The target is the very short patch repair endonuclease from Bradyrhizobium: MAQVRSKNTTPEMAVRKAAHALGLRFRLHRKDLPGTPDLVFSSRRIALFVHGCFWHRHDCRRASMPASNVEYWTAKFDRNIRRDARAAVDLREVGWRCVRIWECEANDPRKLVRILRRKVVARSPKTR

The starting design is a 63-residue minibinder: MYKELSKEEAKSIVASVRKLERENGGMSFDDAVSIVAKRMNKGKLSPDDILYSLFKVLLGDYD

Computed backbone of the complex, before any changes:
Amino acid sequence: MAQVRSKNTTPEMAVRKAAHALGLRFRLHRKDLPGTPDLVFSSRRIALFVHGCFWHRHDCRRASMPASNVEYWTAKFDRNIRRDARAAVDLREVGWRCVRIWECEANDPRKLVRILRRKVVARSPKTR
Amino acid sequence: MYKELSKEEAKSIVASVRKLERENGGMSFDDAVSIVAKRMNKGKLSPDDILYSLFKVLLGDYD
């Protein structure tokens, strides 16, 4: 099994390409923000995360529970959820809105564009 | 694995956690989540179930 990268993954690249095609301006992997969002739309104060369905427990076919070592996997998933929730709360506290794109959504170009239009393009830049 | 909550339940959880944080300065995020978990369904939801639902709302899964 190939090593899983947390940055510049294939789903992340798909989201980057779609956002660029939609004319959105963004920065990548700002480490000064909680959770190090994958894409950052600063004028809109939107932090976007591209999440693997398995590791972040999306309710889809990609996130079925492993058949063995359930306690081991449960502990790993609990740590991921705790970390993700902490990052989202921290971002909210400093005035950022969060958007999540699942890997299965990123792998469907039409769905990806619809999600980006609804969750990013349609959102006005924060004026307050 | 994690209990799946409705959109309305998830938003209620977020509201409850926010209220606790607001009314109890100095309360940690983890403490607020634990309190909400004990209140929900006579304590049948774990803190991690609560975190999963909170996370879904804050990350815009229902938007």

The site centres on a target helix running through D78, I81, R82, A85, A88 and V89, together with neighbouring strands that bear F49, H51, C98 and R100. The binder lays its third helix across this surface, with further contacts from its second helix and both terminal loops. All structures and binding effects described here are computed rather than measured, and may be mistaken. Each round makes one or more substitutions in the incumbent, the best binder design so far.

## Round 1: L58->Q

The predicted effect of L58->Q is negative. In the binder's third helix, L58 rests against target A88 and V89, whereas the glutamine variant cannot be placed reliably on the target. A polar amide probably suits this nonpolar patch poorly.

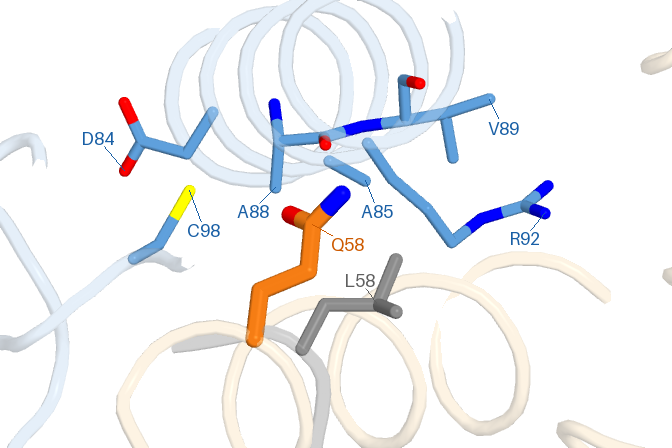
L58->Q is laid onto the earlier pose near target A88 and V89, with the old side chain gray, the new one orange and target residues blue. Dashes in these pictures mark polar contacts in a single prediction; the description keeps to bonds found in a majority of the models.

## Round 2: K56->E

K56->E comes out behind in the prediction. The third-helix lysine only grazes target R100, yet with glutamate the model finds no dependable binding arrangement. So faint a contact does not explain the loss.

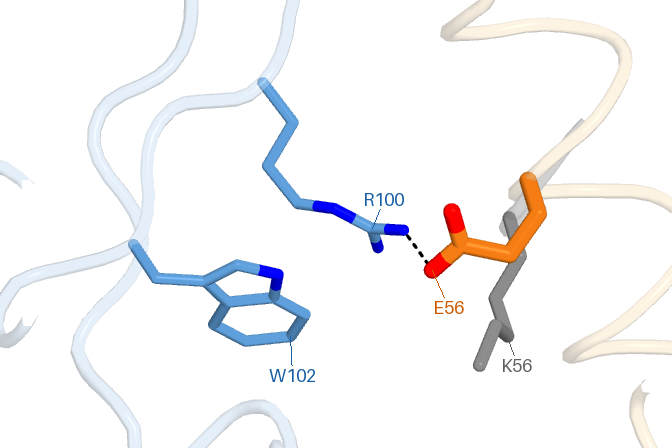
K56->E is shown beside target R100 and W102.

## Round 3: L51->Y and F55->Y

Together, L51->Y and F55->Y have a positive predicted effect, and both third-helix substitutions are carried forward. Binder position 51 keeps its contact with target R82 but gives up A85. At position 55, the ring still lies against target D84 and R100, trades H51 and A85 for H56 and I81, and adds hydrogen bonds to R100 and the H56 backbone. The added hydroxyl plausibly suits these polar surroundings, although neither substitution can be credited alone.

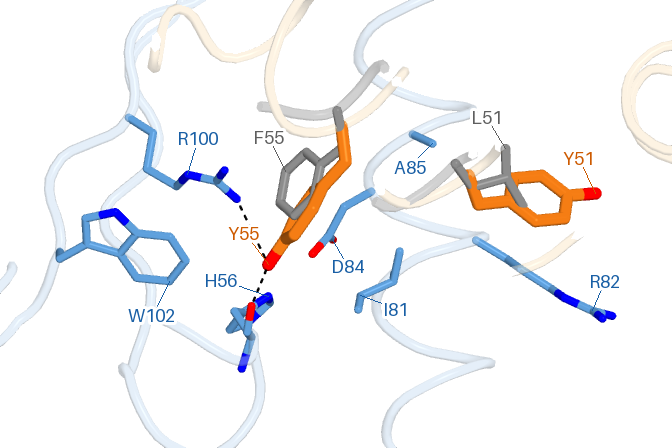
L51->Y and F55->Y appear among target H56, I81, R82, D84 and R100.

## Round 4: Y52->I

With Y52->I, the design falls far behind in the prediction. The third-helix tyrosine lightly brushes target R57 and I81, and the variant has no reliable placement. Isoleucine branches close to the backbone and may sit poorly in this helix.

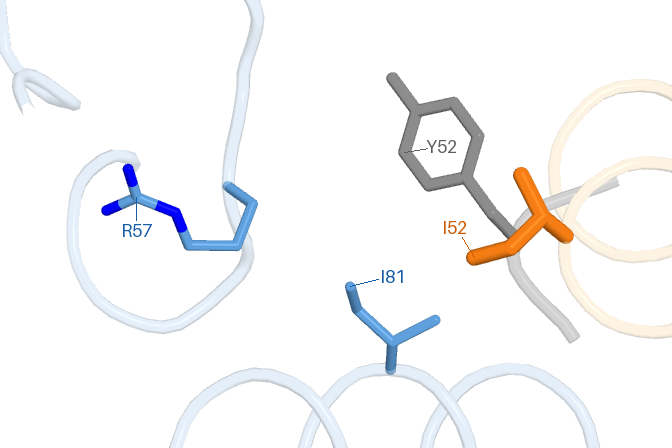
Y52->I is shown with target R57 and I81.

## Round 5: Y52->L

For Y52->L, the predicted effect is negative. Leucine settles against target I81, but binder Y2 loses its contacts with target D78 and I81, and binder R18 loses a salt bridge to target E93. Leucine's greater ease in helices could explain why it costs less than isoleucine, though neither matches the aromatic residue.

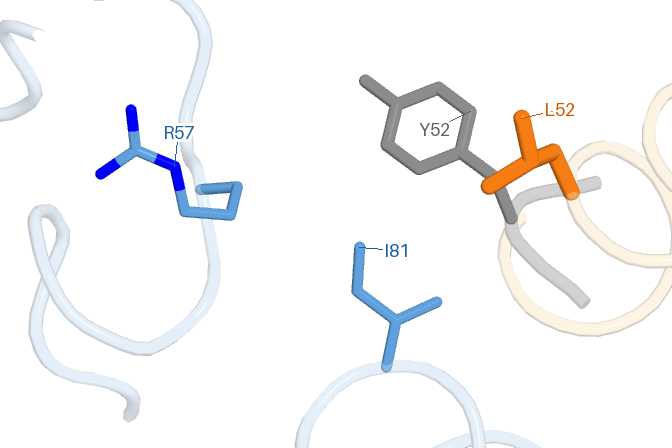
Y52->L is drawn beside target R57 and I81.

## Round 6: Y51->D and V57->Q

The pair Y51->D and V57->Q has a strongly negative predicted effect. In the incumbent's third helix, Y51 leans on target R82 and V57 just reaches target R92. No trustworthy complex emerges once both become more polar, and this round cannot divide the cost between them.

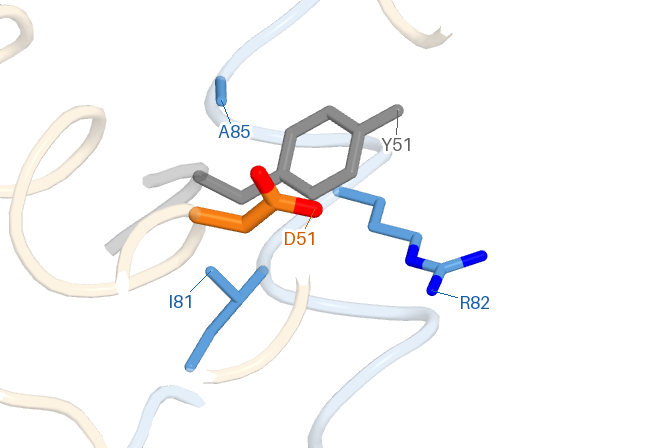
Y51->D is overlaid on the earlier pose near target I81, R82 and A85.

## Round 7: D61->E

D61->E puts the design behind in the prediction. Either acid, placed in the binder's C-terminal loop, forms a salt bridge with target R100, so the contacts leave the difference unexplained. The longer, more flexible glutamate may be costlier to hold in place.

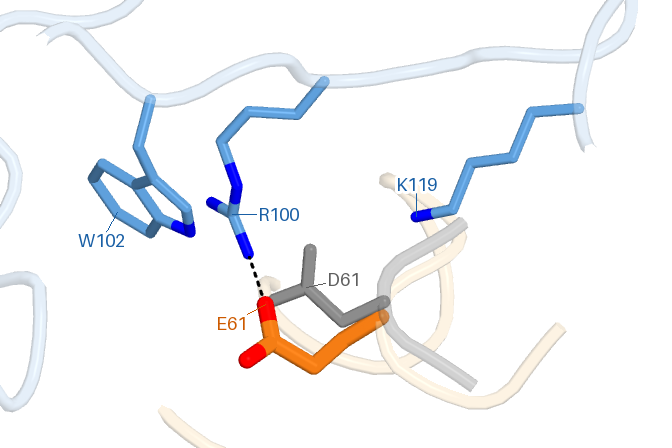
D61->E appears with target R100, W102 and K119.

## Round 8: K56->T

The predicted effect of K56->T is negative. Threonine, like lysine, hardly meets target R100. Elsewhere, binder Y55 switches a hydrogen bond from target R100 to H51, while binder G60 and D63 lose backbone hydrogen bonds to target K119 and R118. Position 56 may therefore act indirectly, by helping to arrange the helix end and tail.

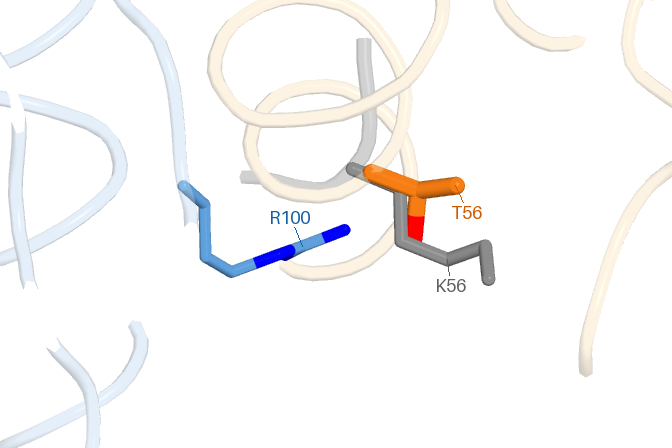
K56->T is shown next to target R100.

## Round 9: L58->M and L59->Y

Combining L58->M with L59->Y comes out level in the prediction, and the incumbent stays. At the end of the third helix, methionine covers the same target residues as leucine: A88, V89 and R92. Tyrosine reaches further, to target H51, D84 and C98, and hydrogen-bonds to the D84 backbone, but the backbone pairing with target R100 disappears. Binder Y55 also loses its bonds to target H56 and R100, so gains and losses may cancel.

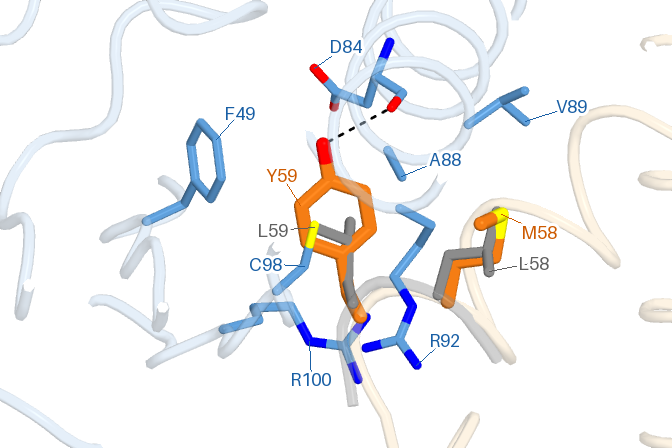
L58->M and L59->Y are drawn among target F49, D84, A88, V89 and R100.

## Round 10: M1->Q

M1->Q has a neutral predicted effect and is not kept. The binder's N-terminal methionine lies against target M65, T74 and F77, while glutamine only skims the first two. This packing apparently contributes little.

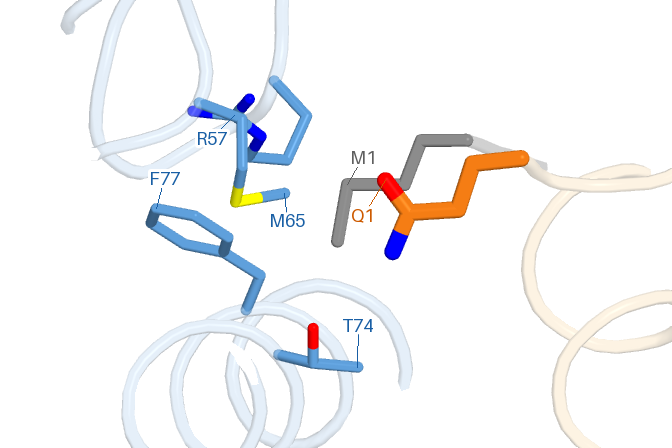
M1->Q appears near target M65, T74 and F77.

## Round 11: Y51->D

On its own, Y51->D comes out far behind in the prediction. The incumbent's ring rests on target R82, and the aspartate variant has no credible placement, so this substitution could by itself account for round 6. An acid might seem a natural partner for arginine, but this position seems to prefer an uncharged packing surface.

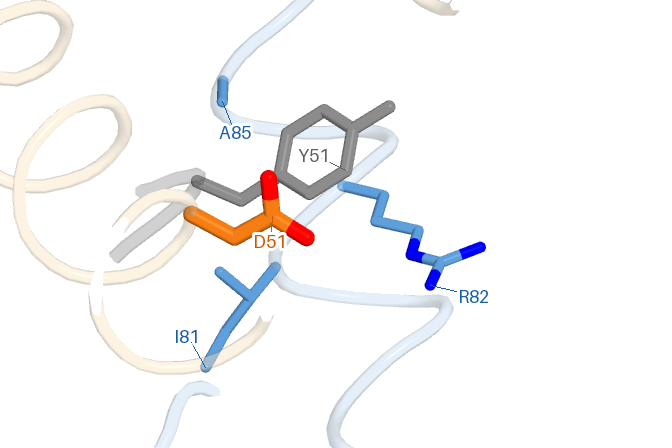
Y51->D is superimposed on the earlier pose beside target I81, R82 and A85.

## Round 12: D61->H

The predicted effect of D61->H is strongly negative. Histidine lacks the negative charge that pairs binder D61 with target R100, and the modelled complex becomes uncertain. Since glutamate keeps the bridge and costs less, charge probably matters most here.

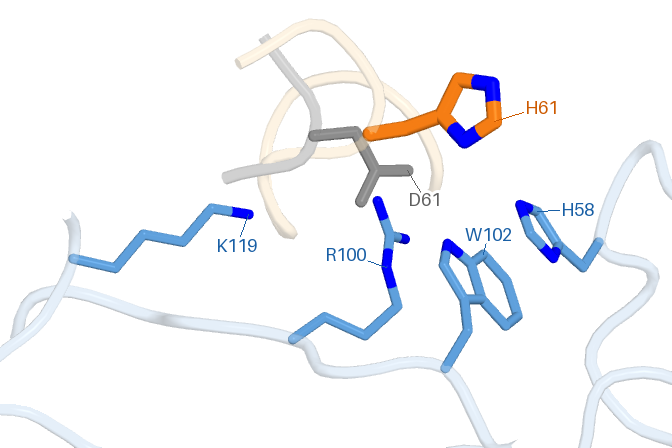
D61->H is shown with target R100, W102 and K119.

## Round 13: D63->H

D63->H leaves the design far behind in the prediction. The binder's C-terminal aspartate forms salt bridges with target R97 and R123, and its backbone hydrogen-bonds to target R118. The histidine variant cannot be positioned with confidence, suggesting that the acid helps tether the tail to this basic region.

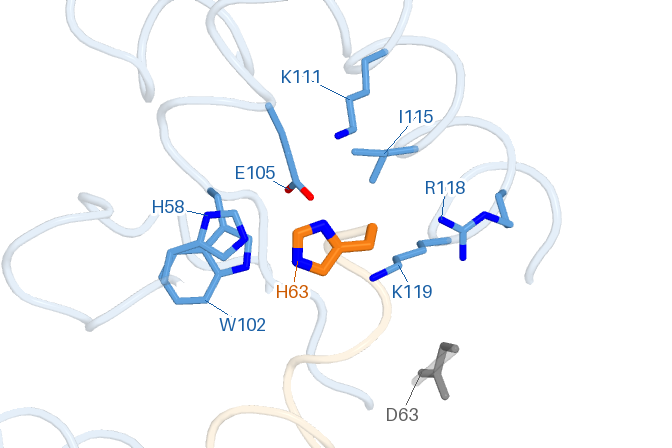
D63->H is laid onto the earlier pose near target I115, R118 and K119.

## Round 14: E21->L

E21->L comes out far ahead in the prediction, and the variant becomes the incumbent. The glutamate, in the binder's first helix, has no stable target contact, and leucine only brushes target V89. Elsewhere, binder L54 gains packing against target A85 and V89, although binder L59 loses target F49 and A88. Direct contact hardly explains so large a gain. Leucine may help seat the binder's helices, or it may help by removing a charge that lies near target E93 in the starting design.

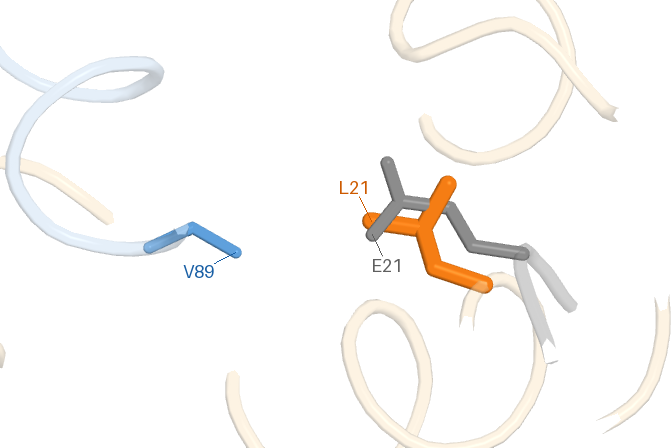
E21->L is drawn beside target V89.

## Round 15: L58->N

For L58->N, the predicted effect is strongly negative. Asparagine still touches target A88 and gains contact with R92, including a backbone hydrogen bond, but it loses target V89. Binder L54 also parts from target A85. The new bond seems a poor exchange for hydrophobic coverage.

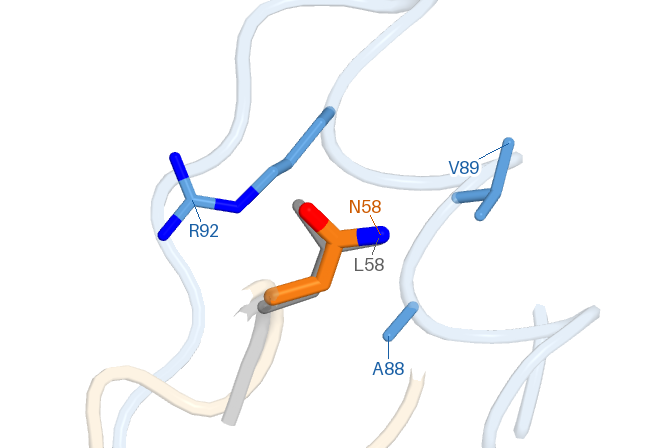
L58->N appears with target A88, V89 and R92.

## Round 16: F29->L

F29->L moves the design ahead in the prediction and is carried forward. In the binder's second helix, either side chain lies against target R86 and V89. Further away, binder L59 gains contact with target F49, A88 and C98, while binder L54 and Y55 lose target A85 and H51, respectively. The smaller residue may let the third helix settle differently.

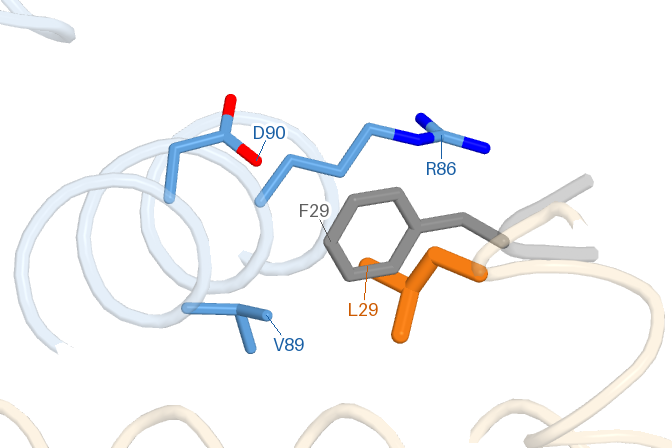
F29->L is shown near target R86, V89 and D90.

## Round 17: D48->M and L59->F

The joint predicted effect of D48->M and L59->F is neutral, so neither third-helix substitution is retained. Methionine removes a like-charge approach to target D78 and lies along D78, I81 and R82, but forfeits the salt bridge to R82. Phenylalanine adds target H51 and D84 while losing the backbone hydrogen bond with R100. These trades may balance, though their separate effects are unknown.

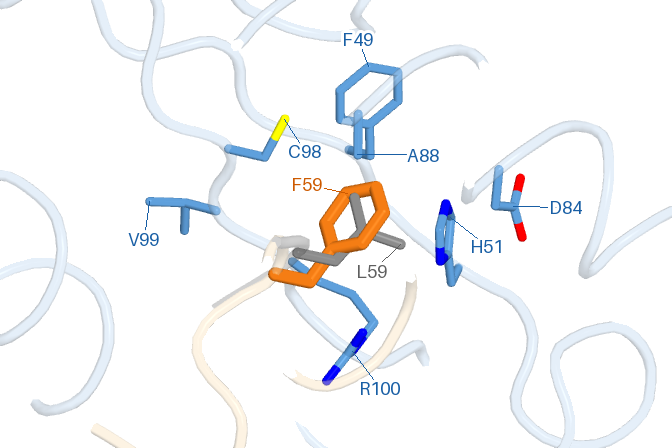
L59->F is drawn among target F49, H51, D84, C98 and R100.

## Round 18: Y51->S

Y51->S comes out behind in the prediction. In this incumbent, the tyrosine both rests on target R82 and hydrogen-bonds to target R86. Serine retains only the R82 contact, presumably because it is too short to carry its hydroxyl as far.

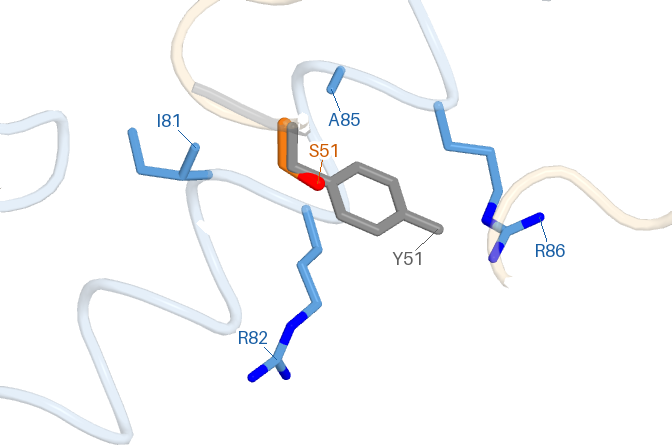
Y51->S appears beside target R82, A85 and R86.

## Round 19: L58->D

L58->D has a strongly negative predicted effect. Leucine covers target A88, V89 and R92, whereas the aspartate variant yields no convincing complex. Even with an arginine nearby, burying a charge against alanine and valine is likely to be costly.

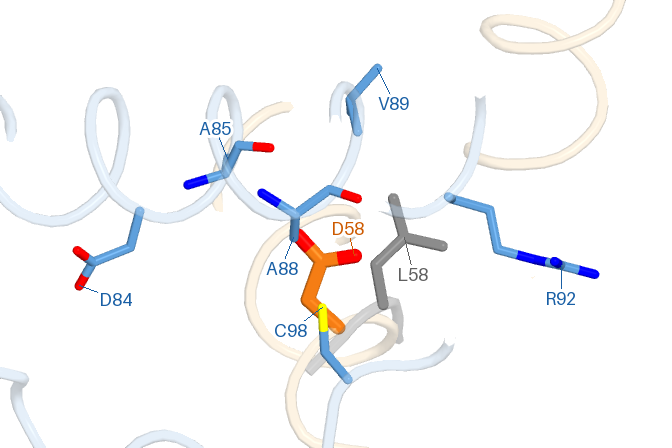
L58->D is overlaid on the earlier pose near target A88, V89 and R92.

## The resulting design and the target's preferences

The best design overall carries E21->L, F29->L, L51->Y and F55->Y, and comes out far ahead of the start in the prediction, with a confidently modelled interface. Its sequence is: MYKELSKEEAKSIVASVRKLLRENGGMSLDDAVSIVAKRMNKGKLSPDDIYYSLYKVLLGDYD

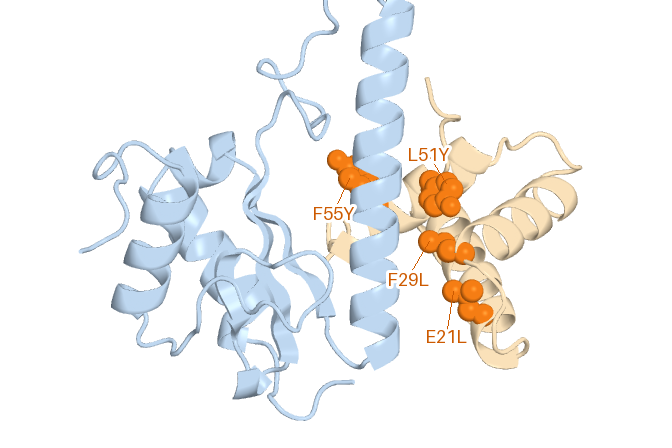
The whole final complex shows the target in pale blue and the binder in pale orange, with side chains that differ from the start as orange spheres.

The predictions favor an interface carried by the binder's third helix and acidic tail. Tyrosines at binder positions 51 and 55 are preferred as a pair, combining packing with hydrogen bonds to target R86, H56 and R100. Binder position 58 calls for a hydrophobic side chain over target A88 and V89. Leucine suffices at binder position 59, against target F49 and C98, since the variants with aromatic residues there bring no net gain. In the tail, aspartates at 61 and 63 suit target R100 and R123. The predictions also favor leucine at binder positions 21 and 29, and retention of the binder's Y52 and K56 despite their modest contacts.

The changes to avoid in the binder are polar or charged residues at 58, small polar or acidic ones at 51, aliphatic replacements at 52, and loss of the negative charge at 61 or 63. Although the site is rich in arginine, the predictions favor keeping the acids that already form salt bridges and presenting uncharged packing surfaces at binder positions 51 and 58.